Student: What chemical problem does this site on FlgC, a flagellar basal body rod protein from Rhodospirillales, pose for a binder?

The target sequence: MNDLKAAMHASASGLHVQGVRQRIISENLANAASTGSVPSEDPYQRKVLTFRNMLDEATGAMTVEVARVGRDTRTDFETRYDPSHPAADENGYVKLPNVNRLVEIADMKEASLTSEALTKSQQSAYEMLSKIYDLLNSR

The starting minibinder: MKKEVMKEVKRFLSNLEKAEKEYLIVLTKPGVGMKEEREARKQVLKDIEEAKKELLRKVKAII

In silico complex, binder last:
């Protein structure tokens, strides 16, 4: 029974984190064109998610939780020539968000596939318990 | 017979948790890339299926 609680707790924590990840990716995608309003204002800055693992001493389960939701300061903003834009600088260039849509879409797919794998683990626990119960009762 | 079966069920659940634990460790590594994520996902799915097959094989051998 402790083993079932531990397995379910681990997969459940992973599923929760993947939900947060998907929401962060969706926000990045929704804001991929969100420029600043004035030349000195940075555009939308890509959100990044970091995780940490935890050992639940009561169950012995390894779980995961969100450690931080931060901003990507390592990827520079690209620029676009658009001198009529209110955020254009002296030279007519507007800063664009540091969001690559193809990377975000790929990351969304990975998050979904990770959620499917963790769900499979939960389903397998219940499926096999049911099968064993049926085998014991059918003889 | 019931005691032997429950021992194997417990082993299955422990193996399932171990597979999940190994997967979560990879997912939380700093700088993990998509390739490493995909490899870890393939491994956990393989481990789950092997654990299921082993449980069924051992239980059928008992009953």
């Amino acid at each position: 029974m402790n083993d079932l609680k531990a397995a379910m707790h681990a997969s459940a924590s992973g599923l929760h984190v993947q939900g947060v990840r998907q929401r962060i990716i969706s926000e990045n995608l929704a804001n991929a064109a969100s420029t600043g309003s004035v030349p000195s204002e940075d555009p939308y800055q890509r959100k990044v998610l970091t995780f940490r693992n935890m050992l639940d001493e009561a169950t012995g389960a390894m779980t995961v939780e969100v450690a931080r939701v931060g901003r990507d300061t390592r990827t520079d903003f690209e620029t676009r020539y658009d001198p009529s834009h209110p955020a254009a600088d002296e030279n007519g260039y507007v800063k664009l968000p540091n969001v690559n849509r193809l990377v975000e879409i790929a990351d969304m797919k990975e998050a979904s596939l990770t959620s499917e794998a963790l769900t499979k683990s939960q389903q397998s626990a219940y499926e096999m318990l049911s099968k064993i119960y049926d085998l014991l009762n059918s003889r | 017979m019931k005691k032997e079966v429950m021992k194997e069920v417990k082993r299955f659940l422990s193996n399932l948790e171990k597979a999940e634990k190994e997967y979560l460790i990879v997912l939380t590594k700093p700088g993990v890339g998509m390739k490493e994520e995909r490899e870890a996902r393939k491994q956990v799915l393989k481990d789950i299926e092997e654990a299921k097959k082993e449980l069924l094989r051992k239980v059928k051998a008992i009953i």

Tutor: The binder's two helices must cover a largely helical surface where small alanines and serines lie among greasy side chains and charged ones. Every structure and change in binding here comes from a computational model, not from observation.

Student: What happens with the binder edits R38K and L56F?

Tutor: They are predicted to weaken binding greatly. On the binder's second helix, R38 forms a salt bridge with target E110, which the shorter lysine hardly reaches. F56 rests on target M128 as leucine does, so the lost bridge is the likelier cause.

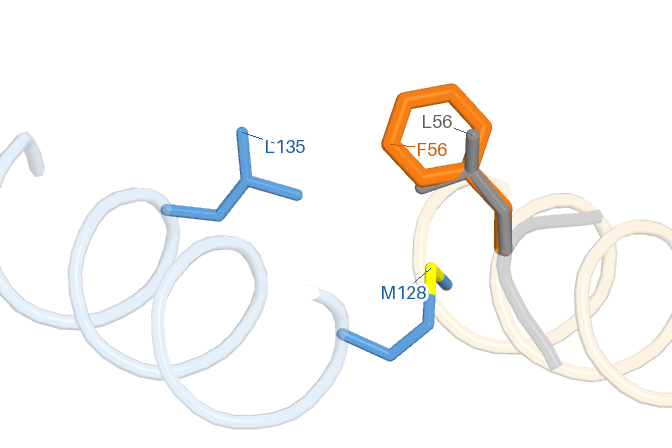
L56F beside target M128 and L135, with the old side chain gray, the new one orange and target residues blue. Only one of the repeated predictions is pictured each time, with dashes for its possible hydrogen bonds; the text goes by what most predictions agree on, which may be fewer bonds.

Student: What about L16I, M34E and L55F?

Tutor: Predicted binding is much weaker, and the candidate has no reliable placement. In the starting design, binder L16 meets target A125, binder L55 meets target M128 and I132, and binder M34 lies against target A106, D107 and E110. A glutamate facing those two acids is plausibly repelled.

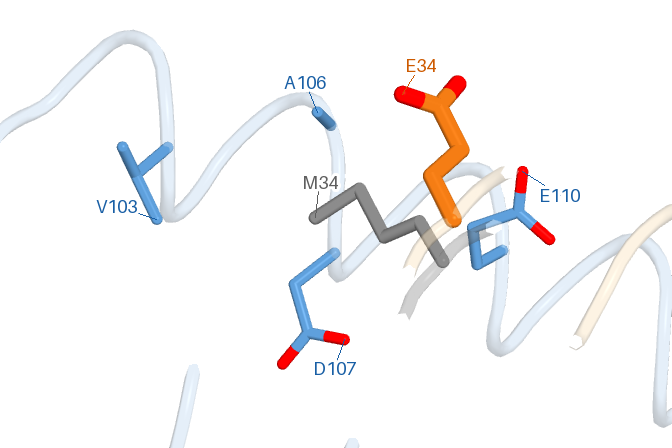
M34E with target V103, A106, D107 and E110.

Student: And L24M with L45V?

Tutor: This pair is predicted to weaken binding sharply. On the first helix, M24 keeps leucine's contacts with target A10 and V64 and adds M62 and T63. V45 keeps target A117 but trades K120 for L118. Binder E20 loses its hydrogen bond to target S121, suggesting that the new shapes disturb the fit nearby.

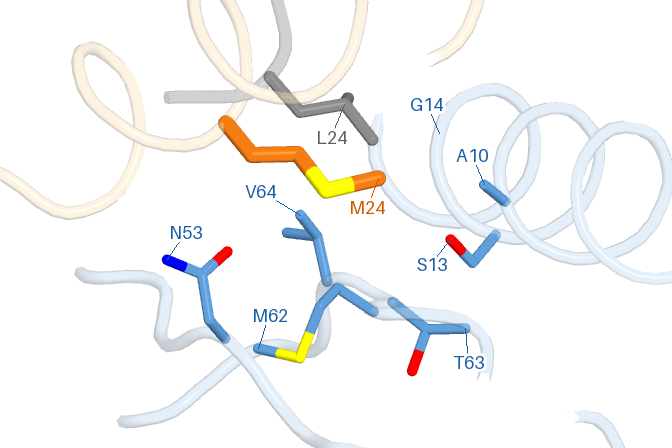
L24M among target A10, M62, T63 and V64.

Student: How do T28W and I48W fare?

Tutor: Much weaker binding is predicted. W28 gives up threonine's hydrogen bond to target N53 and its packing against F51, R52 and V64, lying instead on N53, M62 and T63. W48 adds target S11 and L118 to the existing S121 contact. The binder shifts, probably to accommodate the rings, and its F12 and L16 lose contacts.

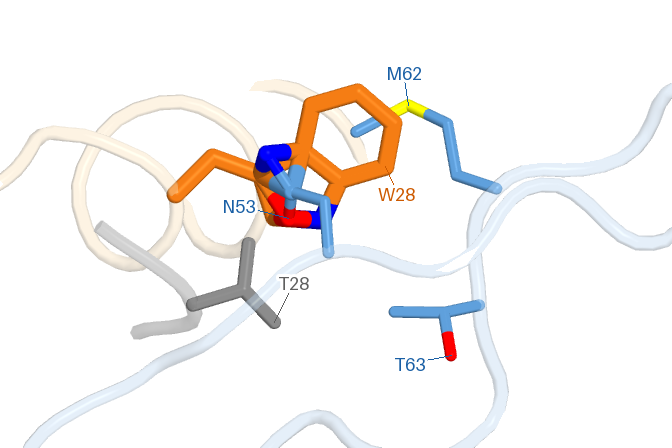
T28W near target N53, M62 and T63, with the old binder laid onto the new pose.

Student: What do K10L and R41E do?

Tutor: They greatly weaken predicted binding, leaving no dependable pose. Binder K10 only grazes target D3, but R41 bridges to target E110 and lies along L113 and A117. Reversing that charge probably turns attraction into repulsion.

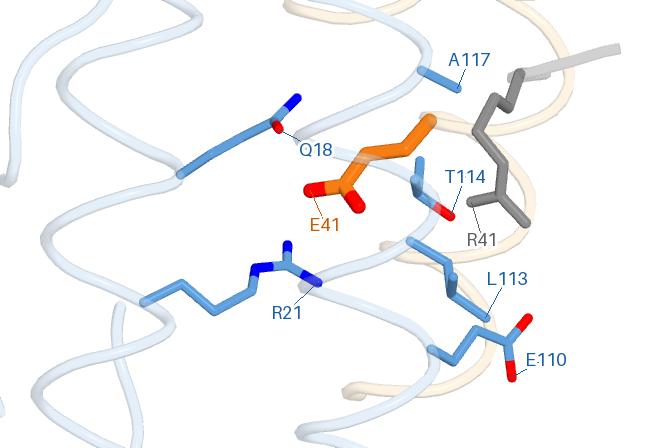
R41E with target R21, E110, L113 and A117.

Student: Take L24V, K52R and L55R.

Tutor: Together they are predicted to weaken binding substantially. V24 keeps target V64 but exchanges A10 for M62. R52 stays on target M128 without lysine's salt bridge to target E127. R55 loses leucine's packing on target M128 and I132, a greasy patch that likely suits a charge poorly.

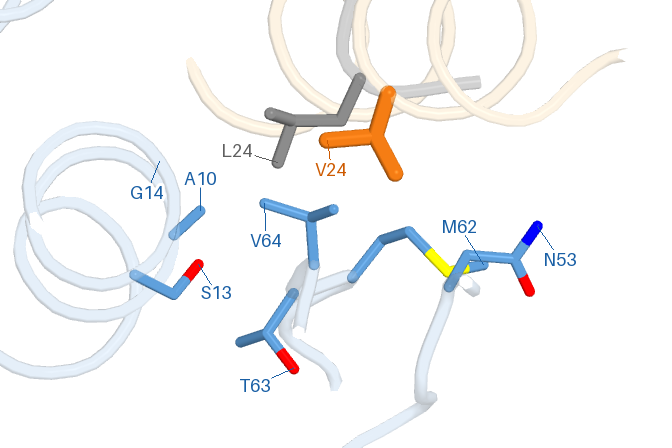
L24V beside target A10, M62 and V64.

Student: What about L16P and E17R?

Tutor: The model predicts a large weakening. P16 loses leucine's contact with target A125, while position 17 leaves target A6 and A7 to hydrogen bond with S121. Binder Y23, L24 and T28 also lose contacts, consistent with proline distorting the first helix.

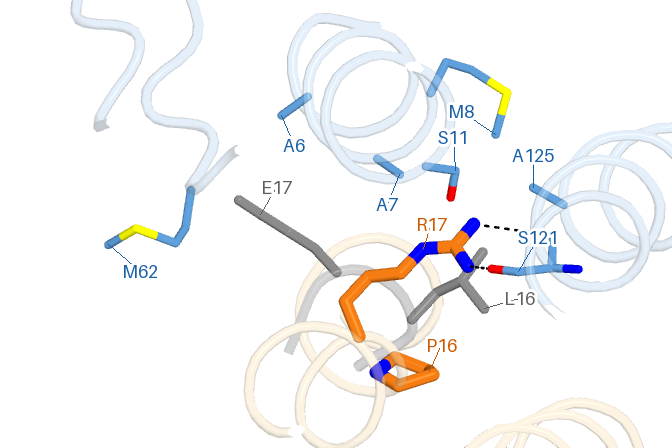
E17R and L16P with target A6, A7, S121 and A125.

Student: And S14L, L56F and V59H?

Tutor: Binding is expected to weaken greatly, and the candidate's placement is uncertain. Originally, binder S14 just brushes target D3, while L56 and V59 cover target M128 and I132. Polar histidine may suit that surface badly, but there are no trustworthy new contacts to confirm it.

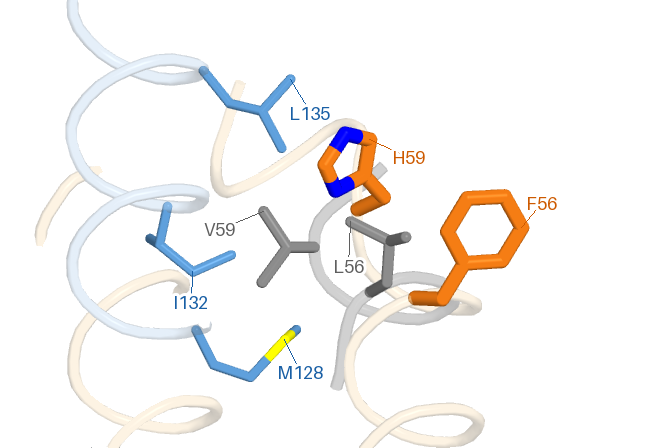
V59H and L56F, laid onto the earlier design's pose, near target M128, I132 and L135.

Student: What if L24V and K52R come without L55R?

Tutor: They are still predicted to weaken binding greatly, so the loss does not require L55R. V24 again loses target A10, and R52 again loses target S124 and the E127 bridge. Either edit could be responsible.

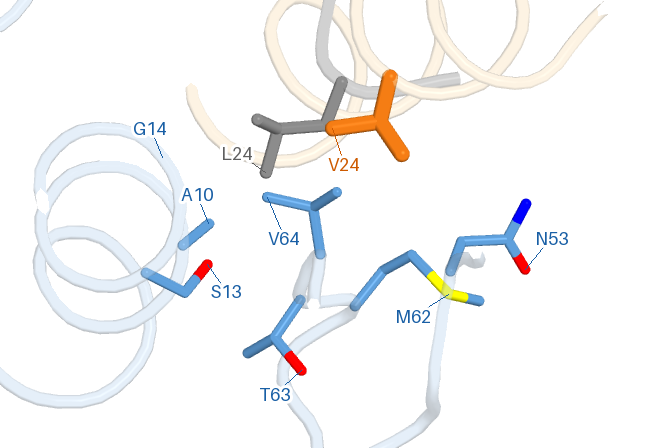
L24V with target A10, N53 and V64.

Student: How about E20Q, Y23E and R41V?

Tutor: Predicted binding weakens steeply, with no convincing pose. The original side chains all make polar links: E20 to target S121, Y23 to target T114, and R41 to target E110. Each also provides packing, so several supports are probably disturbed at once.

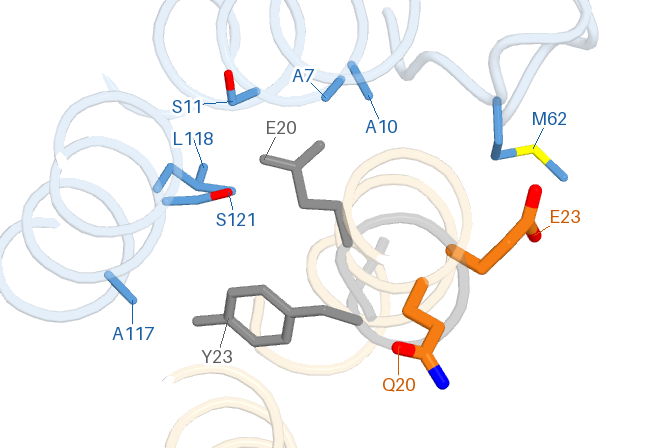
E20Q and Y23E, laid onto the earlier design's pose, near target A7, L118 and S121.

Student: What comes of L16V, R38F and K52N?

Tutor: This candidate is predicted to bind far more weakly. V16 loses target A125, and F38 cannot form arginine's bridge to target E110. N52 hydrogen bonds to target S124 and keeps M128 but forfeits the E127 bridge. The new bond apparently cannot repay these losses.

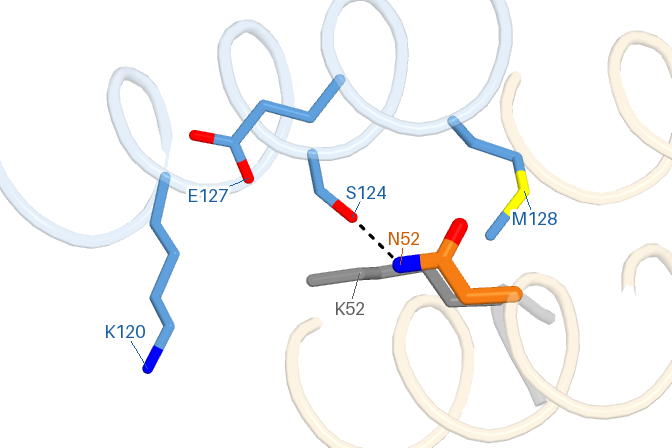
K52N among target K120, S124, E127 and M128.

Student: And R41V with I48L?

Tutor: They are predicted to weaken binding severely, and no reliable pose emerges. Binder I48 normally rests on target S121, and leucine is a conservative replacement. Valine has neither the charge nor the reach that R41 offers target E110, making it the stronger suspect.

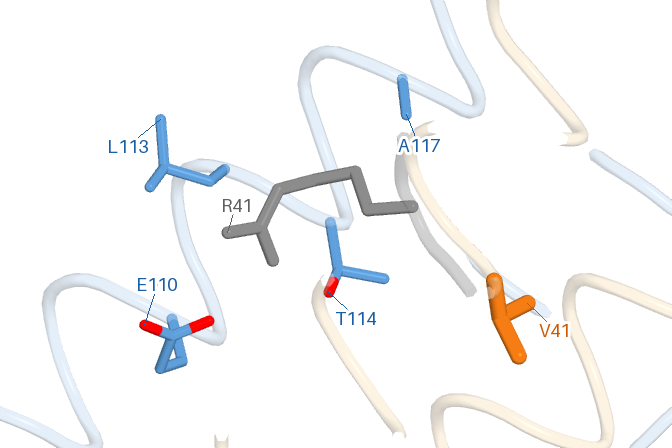
R41V, laid onto the earlier design's pose, with target E110, L113, T114 and A117.

Student: What about K2D, V9I and M34K?

Tutor: These are predicted to strengthen binding, and all three carry forward into the best design so far. Like methionine, K34 lies against target D107 and E110, but it adds a salt bridge to D107. Position 9 moves from target I132 to L129. In the opening loop, D2 lightly meets target R139, where lysine has no steady partner. Better charge matching is a plausible reason, though no edit is isolated.

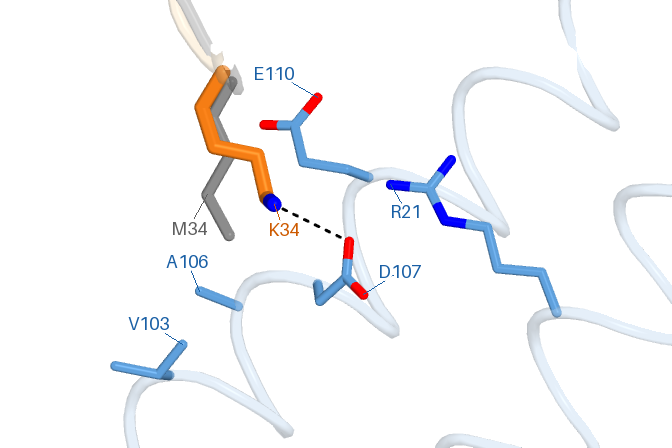
M34K beside target A106, D107 and E110.

Student: On that design, what do E17I and V44F do?

Tutor: They strengthen predicted binding, so both join the best design so far. Glutamate at 17 touches target A6 and A7; isoleucine keeps A7 and reaches D3, G60 and A61. Where V44 scarcely meets target A117, phenylalanine covers A117, L118 and S121. Both probably help by burying surface over small residues.

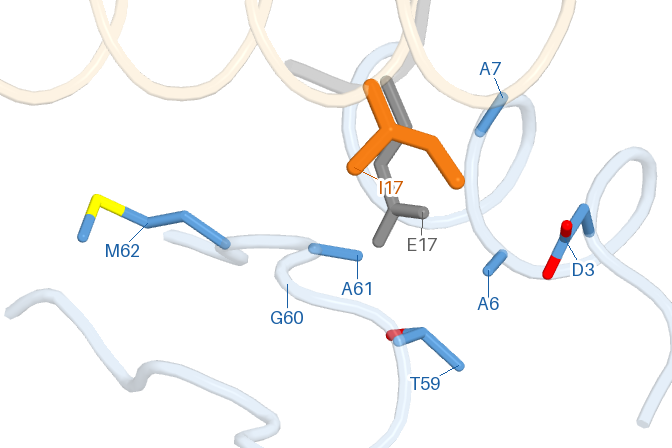
E17I among target D3, A6, A7, G60 and A61.

Student: And L16R, I17E and E37D?

Tutor: Against the best design so far, they are predicted to weaken binding greatly. R16 replaces leucine's glancing contacts with hydrogen bonds to target S11 and S121, while binder E20 loses its own bond to that S121. E17 retains only target A61. D37 loses the salt bridge to target R21, perhaps being too short, yet remains near the like charge of target E110.

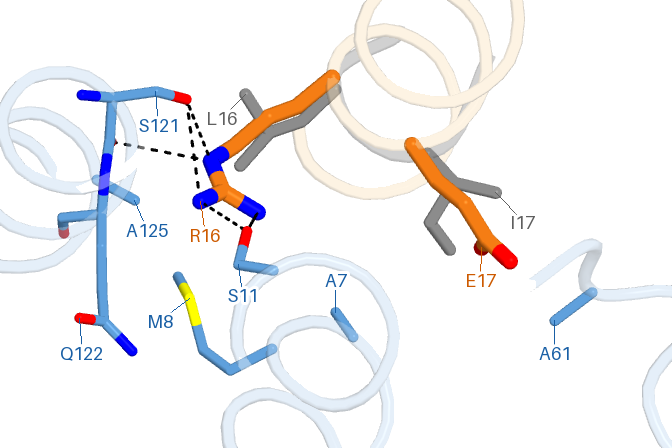
I17E and L16R with target A7, S11, A61 and S121.

Student: How do E20W and R38Y fare?

Tutor: Weaker binding is predicted, so neither is kept. W20 trades glutamate's hydrogen bond with target S121 for bonds to the backbone of target A10 and M62, plus new packing. Y38 loses the bridge to target E110, and binder K52 loses its bridge to target E127. Those losses may outweigh what the tryptophan adds.

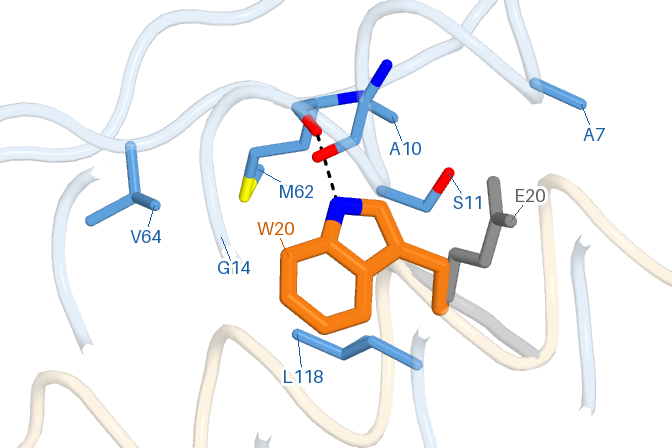
E20W near target A10, G14, M62 and L118.

Student: Which design is best overall?

Tutor: The one carrying K2D, V9I, E17I, M34K and V44F. It is predicted to bind far more strongly than the start, with a confidently modelled interface in which D2 forms a salt bridge with target R139.

Its sequence: MDKEVMKEIKRFLSNLIKAEKEYLIVLTKPGVGKKEEREARKQFLKDIEEAKKELLRKVKAII

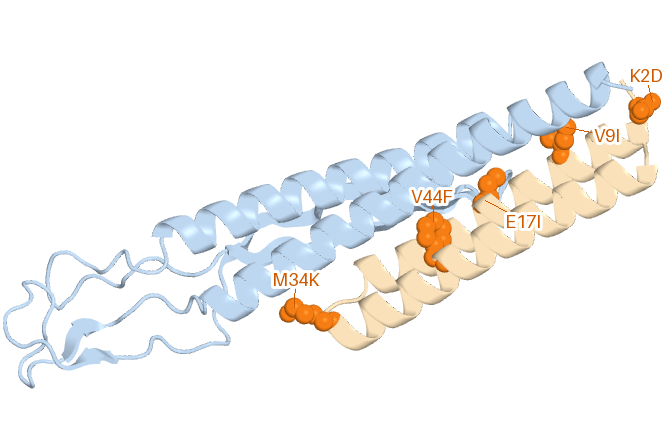
The whole final complex, with the target pale blue, the binder pale orange and side chains that differ from the start as orange spheres.

Student: So what does this target want from a binder?

Tutor: The predictions favor positive side chains facing target D107 and E110: lysine at binder position 34 and arginines at 38 and 41. They also favor keeping binder E37 paired with target R21, and binder K52 with target E127. Binder E20, Y23 and T28 supply hydrogen bonds to target S121, T114 and N53.

Elsewhere they favor nonpolar side chains that fit. Binder I17, L24 and F44 cover alanine-rich surface, while binder I9, F12, L55 and V59 line the target's stretch from A125 to I132.

They disfavor candidates with acids at binder positions 34 or 41, proline in the first helix, polar groups at 55 or 59, or tryptophans at both 28 and 48. Because the edits come in groups, these are inferences. Even swaps between lysine and arginine lose salt bridges here, so the predictions favor matching reach and shape as well as charge.